# Reading an antibody interface on a MazG domain

The target is the NTP pyrophosphohydrolase MazG putative catalytic core domain-containing protein of Lacticaseibacillus paracasei, possibly a single domain of it: MNGKEFEALLDDVKNQLKTIRMYANTGDDGNAHGYEDDLYWFVMNAIREKNMTMEQAKQLINESFKARDIDFSHWYE

The starting binder is an antibody Fv, numbered sequentially along each chain: VH: EVQLVESGGGLVKPGGSLKLSCAASGFEFADYKMSWVRQTPEKRLEWVAMITPDGDETYYPDSVKGRFTISRDNAKNTLYLQMSSLRSEDTAMYYCARNYPLKRLDYWGQGTLVTVSA VL: DIQMTQSPASQSASLGESVTITCLASQTVFNVLAWYQQKPGKSPQLLIYAADKLADGVPSRFSGSGSGTKFSFKISSLQAEDFVSYYCQQGDHFSWTFGGGTKLEIK

In silico complex, binder last:
Amino acid sequence: MNGKEFEALLDDVKNQLKTIRMYANTGDDGNAHGYEDDLYWFVMNAIREKNMTMEQAKQLINESFKARDIDFSHWYE
Amino acid sequence: EVQLVESGGGLVKPGGSLKLSCAASGFEFADYKMSWVRQTPEKRLEWVAMITPDGDETYYPDSVKGRFTISRDNAKNTLYLQMSSLRSEDTAMYYCARNYPLKRLDYWGQGTLVTVSA
Amino acid sequence: DIQMTQSPASQSASLGESVTITCLASQTVFNVLAWYQQKPGKSPQLLIYAADKLADGVPSRFSGSGSGTKFSFKISSLQAEDFVSYYCQQGDHFSWTFGGGTKLEIK
């Protein structure tokens, strides 16, 4: 995958993380969890449907895992 | 190429029922959340249903909750909307749309018209 | 539910001009806002997501801005094909709300 296309995907992940943080900061764990699930789906779908290198895939996965560090309930209730 | 084709619209009396279908092609249908969105004669757009990829969760606005049921058959790449207790305000063009993260509806069908009239 | 107030409901403009359309949310939607174009007889098409990100293949004369409760959509250097309808859209994770729409008409 060329660098411009990959940077657009990475930027999309960062914007999704921003949304998760915003909902978590207001205590809306239900929305934060929902957007977190969408983020992981986005990354898996990008790896499945786009022609990227293993290094690009690892970078995208690593960026998305920053969601695990956001302070909200990650448990299904 | 992503394609969504709705069918099943028509004329129905108030209190009646109708089932809409949406045939999907050009993408892995089973992997996507899907929605129905309607457009009234006044050109207002209203979301009416969403379903998760495996069909386990469904969501509706209060205006249709209890009357509309979204479902999917992933083996047939088909999305459904079962409508019952129809009212004149349900008259609209009904679109199926593919969901994408951050509230994107990135592909829409051409719509099927539902007219609810006495 | 979050209500979206879109203005104006209609606007006239000439080719080559710029126009701005506004959406106001009844409570914060952060940056989770999209803009759609609808040509007569056609379904809506996604133009902008996350307030300011262009969807694939969308010309750069379209732009979006804003966050929180106030959002703007701008078309620079209007082309003939741009004189159609536009809608904003947001929602929480489990709902979607659209603005009332703006019909752009040629002078």

The site is helical. The heavy chain meets the target's aromatic Y35, W41 and F42 and charged residues including D12, D38, R48 and E49, while the light chain lies along target residues such as T19, M22 and Y23.

All structures and changes in binding here come from computation, not experiment. Each round alters the incumbent, the best design so far.

## The aromatic patch and its rim

Round 1. Is binding tighter, looser or the same with heavy-chain Y32F and light-chain D92E? Y32 rests on target W41 and hydrogen-bonds to target E49; D92 grazes target Y23, N31 and Y35.

Prediction: Far looser. No reliable pose emerges. Phenylalanine lacks the hydroxyl for that bond, but either substitution could be responsible.

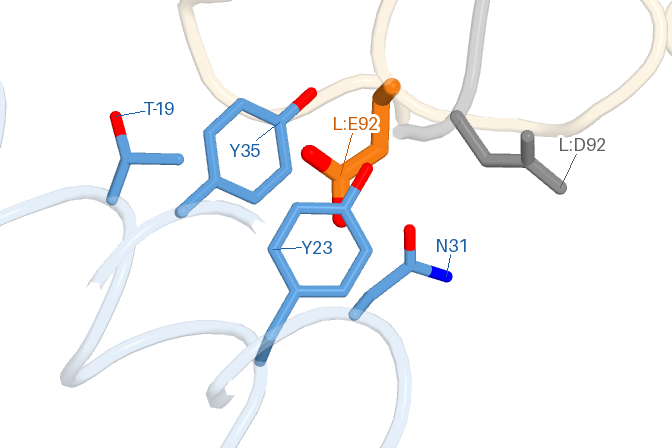
Light-chain D92E overlaid on the earlier pose near target Y23, N31 and Y35, with the old side chain gray, the new orange and target residues blue. The close-ups each come from a single predicted structure, whose polar contacts are dashed; the text goes by what most predictions agree on, which may be fewer bonds.

Round 2. Where do heavy-chain P101Y and light-chain N31H land relative to the incumbent? P101 nestles against target D38, W41 and F42; light-chain N31 skims target N15, K18, T19 and M22.

Prediction: Far below it. The placement is uncertain. Tyrosine may crowd a spot that suits compact, rigid proline, though N31H could contribute.

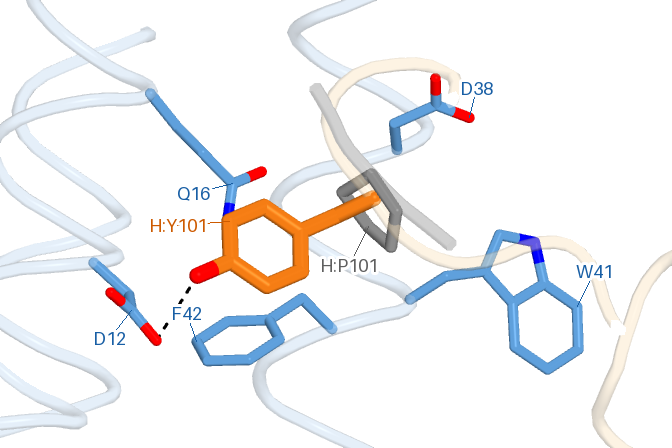
Heavy-chain P101Y near target D38, W41 and F42.

Round 3. Do heavy-chain E28W and G55D make a better binder? E28 forms a salt bridge with target R48; G55 has no lasting target contact.

Prediction: Yes, and both carry forward. W28 lies against target R48 and E49, while D55 stays out of contact. Heavy-chain Y32 adds packing on target N45, and light-chain Y49 bonds to target N15. A broad ring may cover those long side chains better than glutamate does, although E28W is never tested alone.

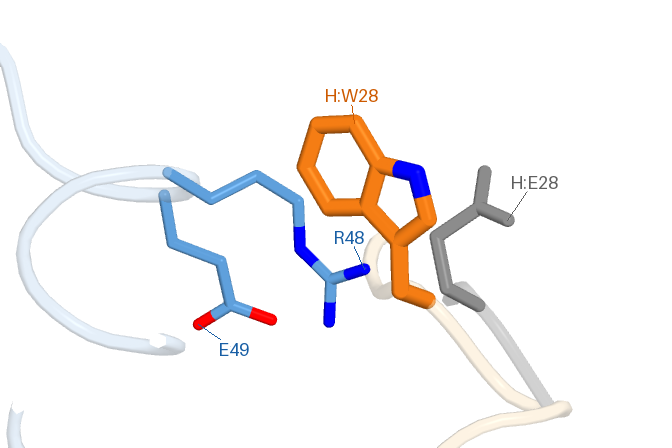
Heavy-chain E28W beside target R48 and E49.

Round 4. Would heavy-chain Y32W and light-chain Y49V raise or lower binding? Y32 touches target W41 and hydrogen-bonds to target N45 and E49; Y49 rests on target D12 and bonds to target N15.

Prediction: Lower it, most likely. W32 keeps only W41, and the short V49 loses touch with the target. Both tyrosines' hydrogen bonds vanish, which may explain the drop.

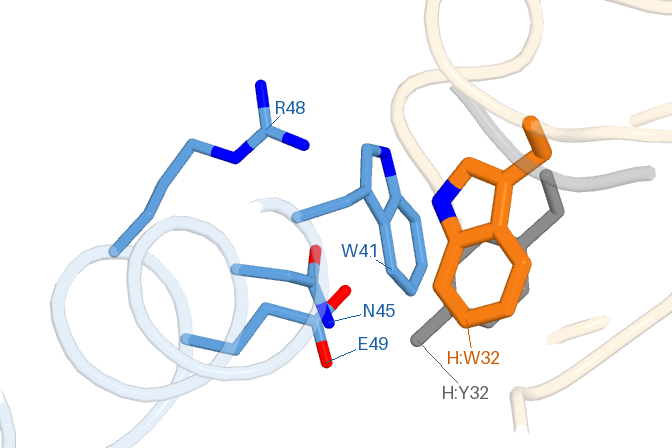
Heavy-chain Y32W near target W41, N45 and E49.

Round 5. What is the verdict on heavy-chain P101M and light-chain G91N? P101 contacts target Q16, D38, W41 and F42; G91 only brushes target Y35.

Prediction: Much looser binding. The complex has no dependable pose. Losing proline's ring may relax the loop, or asparagine may not fit where glycine does.

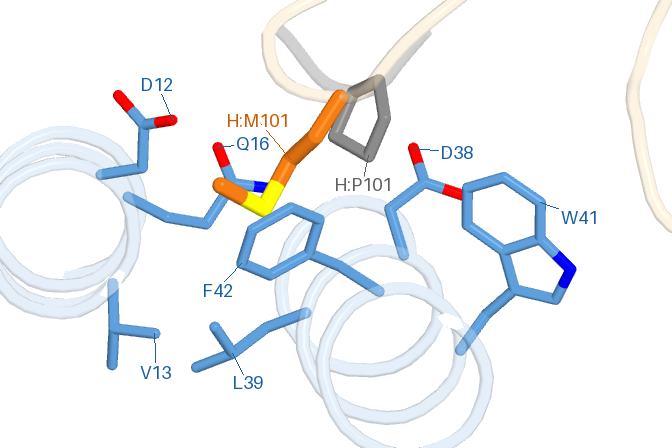
Heavy-chain P101M near target Q16, D38, W41 and F42.

Round 6. Where does the variant with heavy-chain Y100R and light-chain Y49R land? Y100 lies on target W41 and F42; Y49 meets target D12 and N15.

Prediction: Far below the incumbent. Its position on the target is unresolved. Flexible, charged arginines may be poor stand-ins for flat rings at either spot.

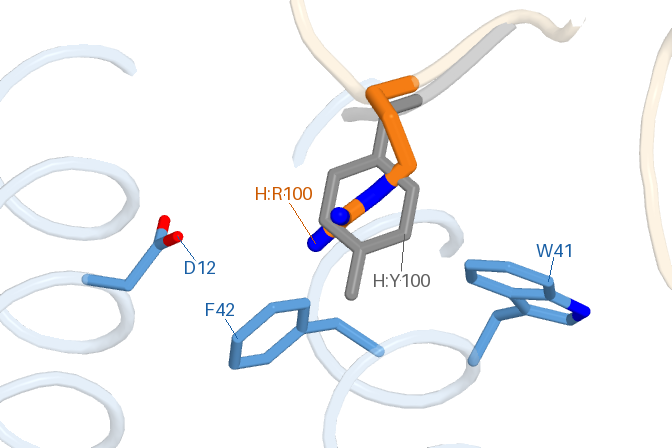
Heavy-chain Y100R overlaid on the earlier pose near target W41 and F42.

## The third loops of both chains

Round 7. Do heavy-chain E57K and light-chain H93Q improve the binder? Neither old residue holds a steady target contact in the incumbent.

Prediction: Yes, and both join the incumbent. Q93 hydrogen-bonds to the backbone of target G30, packs against target N31 and bonds to it through its own backbone. K57 makes no lasting contact, and light-chain Y49 loses its bond to target N15. Glutamine's flexible amide may suit this polar edge, but the charge reversal could also help.

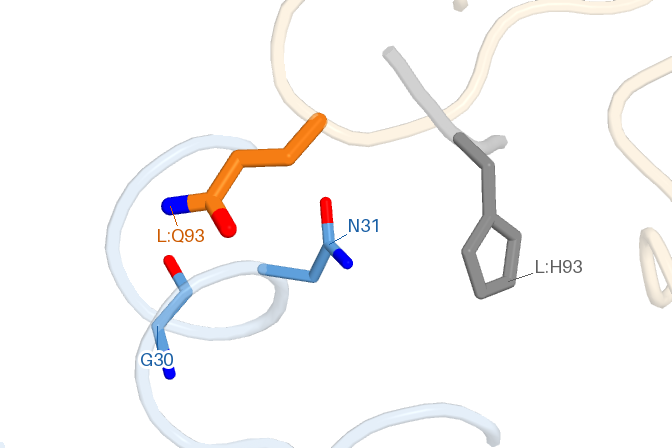
Light-chain H93Q beside target G30 and N31, with the old binder overlaid on the new pose.

Round 8. Would heavy-chain L105F raise or lower binding? L105 has no steady contact with the target.

Prediction: Probably lower it. F105 has none either, so contacts do not explain the result.

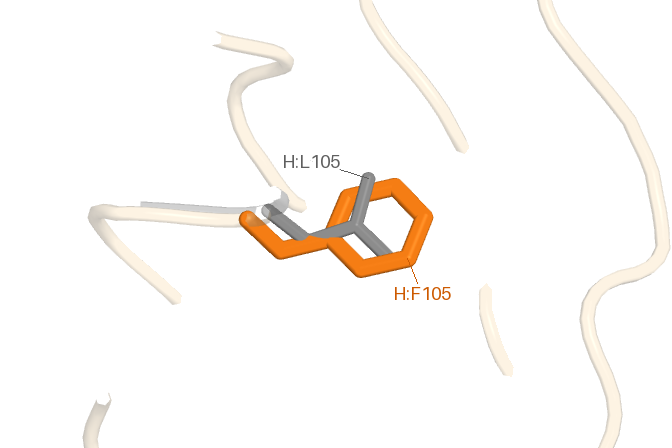
Heavy-chain L105F, with no target residue close enough to draw.

Round 9. Tighter, looser or the same with heavy-chain Y100S and R104H? Y100 covers target W41 and F42; R104 forms a salt bridge with target D12.

Prediction: Far looser. Both positions disengage, and heavy-chain L102 shifts from target N15, T19 and Y35 toward F42. Losing aromatic packing and a charge pair together plausibly unseats the loop.

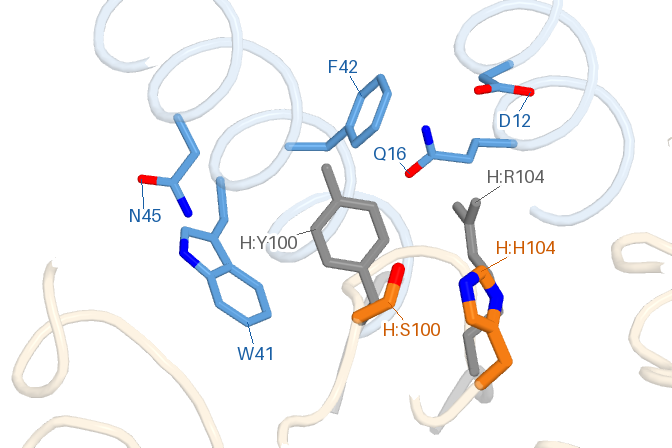
Heavy-chain Y100S and R104H near target D12, W41 and F42.

Round 10. Where do heavy-chain L102E and light-chain G91N leave the design? L102 sits among target N15, Q16, T19 and Y35; G91 grazes target Y23 and Y35.

Prediction: Far below the incumbent. E102 hydrogen-bonds to target N15 and T19 and keeps Q16 but leaves Y35; N91 makes no steady contact. A negative charge near target D12 may be costly, though G91N, also present in round 5, could be the cause.

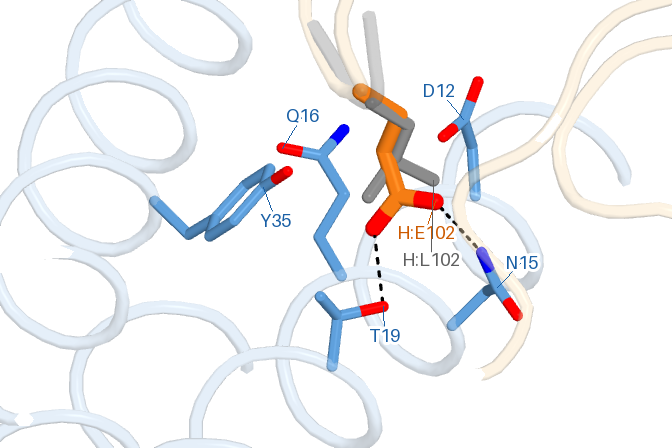
Heavy-chain L102E among target D12, N15, Q16, T19 and Y35.

## Around target D12, N15 and W41

Round 11. Does light-chain Y49K make a better binder? Y49, a framework residue, packs against target D12 and hydrogen-bonds to it.

Prediction: No, a far worse one. K49 forms a salt bridge with D12, but heavy-chain L102 and light-chain K53 lose their packing on target N15. This lone substitution suggests that the ring supplies a fit that a charge pair cannot replace.

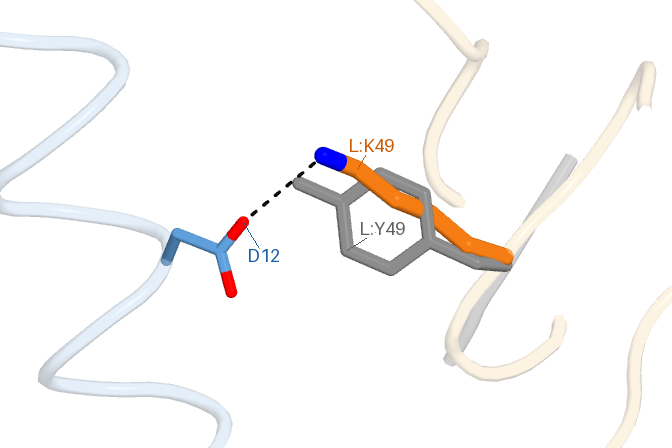
Light-chain Y49K beside target D12.

Round 12. Would heavy-chain L102R and K103R raise or lower binding? L102 touches target N15, Q16, T19 and Y35; K103 leans on target Y35.

Prediction: Neither, most likely, so the incumbent stays. R102 keeps Q16 and forms a salt bridge with target D12, while heavy-chain R104 loses its own. R103 keeps Y35 and bonds to target N31. Gains and losses appear to cancel.

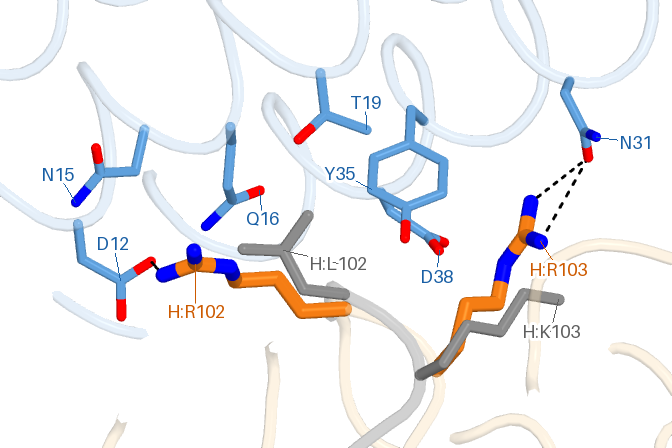
Heavy-chain L102R and K103R near target D12, Q16, N31 and Y35.

Round 13. What is the verdict on heavy-chain Y100R and light-chain Y49H? Y100 packs against target W41 and F42, and Y49 against target D12.

Prediction: Much looser binding. R100 retains only F42, H49 scarcely reaches D12, and heavy-chain Y32 slips off W41. Thinner aromatic packing at both places is a likely reason.

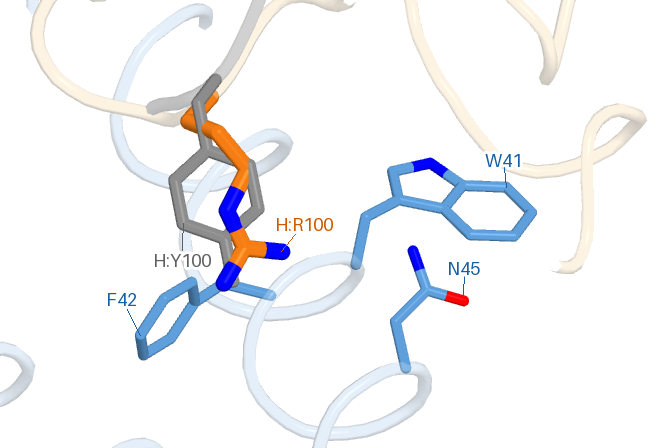
Heavy-chain Y100R near target W41, F42 and N45.

Round 14. Where does the variant with heavy-chain Y32F and Y100G land? Both tyrosines touch target W41; Y32 also bonds to target N45 and E49, and Y100 meets target F42.

Prediction: Below the incumbent. F32 only packs on N45, G100 loses contact, and heavy-chain P101 leaves target D38 and W41. The tyrosines may jointly seat the loops around W41. Y32F fares less badly here than in round 1, so its own cost is unclear.

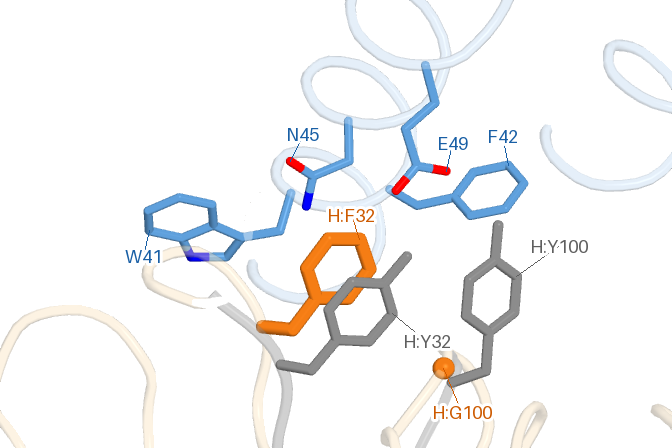
Heavy-chain Y32F and Y100G near target W41, F42, N45 and E49.

Round 15. Does heavy-chain L102V improve the binder? L102 spans target N15, Q16, T19 and Y35.

Prediction: No, it makes it worse. V102 keeps Q16 and Y35 but loses N15 and T19. Valine seems too short, and lacks the compensating salt bridge that arginine finds.

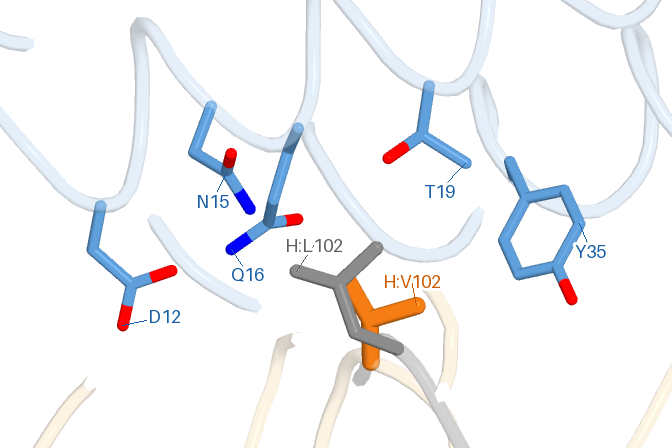
Heavy-chain L102V among target N15, Q16, T19 and Y35.

Round 16. Would heavy-chain Y32K and light-chain K53E raise or lower binding? Y32 engages target W41, N45 and E49; K53 rests on target N15.

Prediction: Lower it sharply, most likely. K32 forms a salt bridge with E49 but gives up W41 and N45. E53 keeps its packing on N15 and adds a hydrogen bond. The lost ring, or an acid near target D11 and D12, may outweigh these gains.

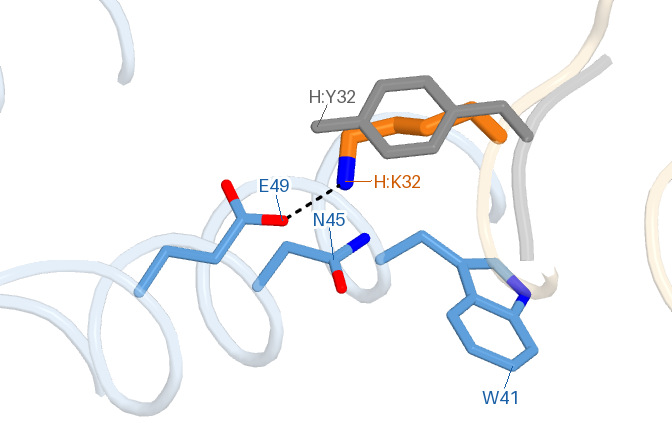
Heavy-chain Y32K near target W41, N45 and E49.

Round 17. Tighter, looser or the same with light-chain K53S? K53 packs against target N15.

Prediction: Tighter, and this becomes the incumbent. S53 hydrogen-bonds to N15, and light-chain A50 now packs there too. Small, neutral serine may allow a closer approach while making the bond without glutamate's charge.

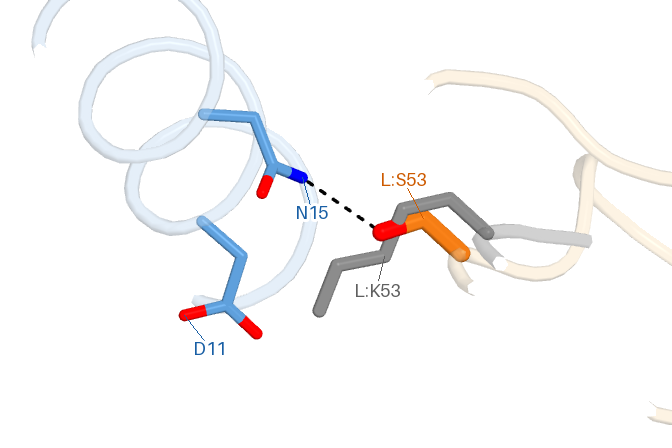
Light-chain K53S near target D11 and N15.

## What this target wants

The best design carries heavy-chain E28W, G55D and E57K with light-chain H93Q and K53S. It has a confident modelled interface and is predicted to bind far better than the start: VH: EVQLVESGGGLVKPGGSLKLSCAASGFWFADYKMSWVRQTPEKRLEWVAMITPDDDKTYYPDSVKGRFTISRDNAKNTLYLQMSSLRSEDTAMYYCARNYPLKRLDYWGQGTLVTVSA VL: DIQMTQSPASQSASLGESVTITCLASQTVFNVLAWYQQKPGKSPQLLIYAADSLADGVPSRFSGSGSGTKFSFKISSLQAEDFVSYYCQQGDQFSWTFGGGTKLEIK

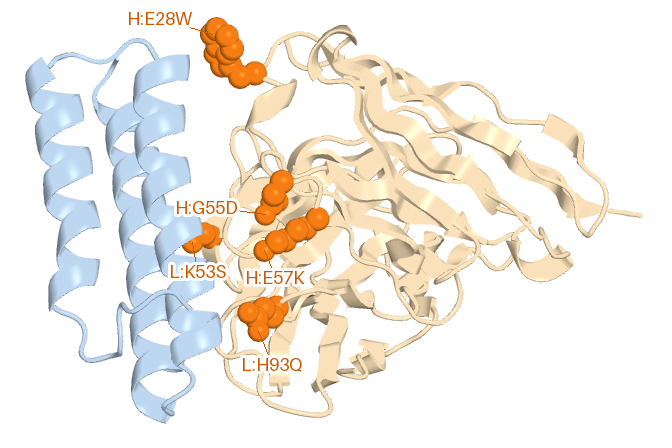
The final complex, with the target pale blue, the binder pale orange and side chains that differ from the start as orange spheres.

On the heavy chain, the predictions favor Y32, Y100 and compact P101 around target W41 and F42, with Y32 also bonding to target N45 and E49, and W28 over target R48. These preferences come from paired substitutions, so individual credit is uncertain. Position 102 favors leucine's reach over valine, though arginine is tolerated alongside K103R. Heavy-chain D31, K33 and R104 retain salt bridges to target R48, D38 and D12, respectively.

On the light chain, the predictions favor tyrosine at 49 against target D12, a small neutral hydrogen-bonding residue at 53 beside target N15 and, less certainly, glutamine at 93 near target N31. Light-chain F30 covers target M22, Y23 and T26, but is never varied.

The predictions argue against trading the interface tyrosines for charged or small residues, even when a salt bridge results. They also counsel caution about enlarging heavy-chain P101, heavy-chain L105 or light-chain G91, and about putting an acid at heavy-chain 102 or light-chain 53.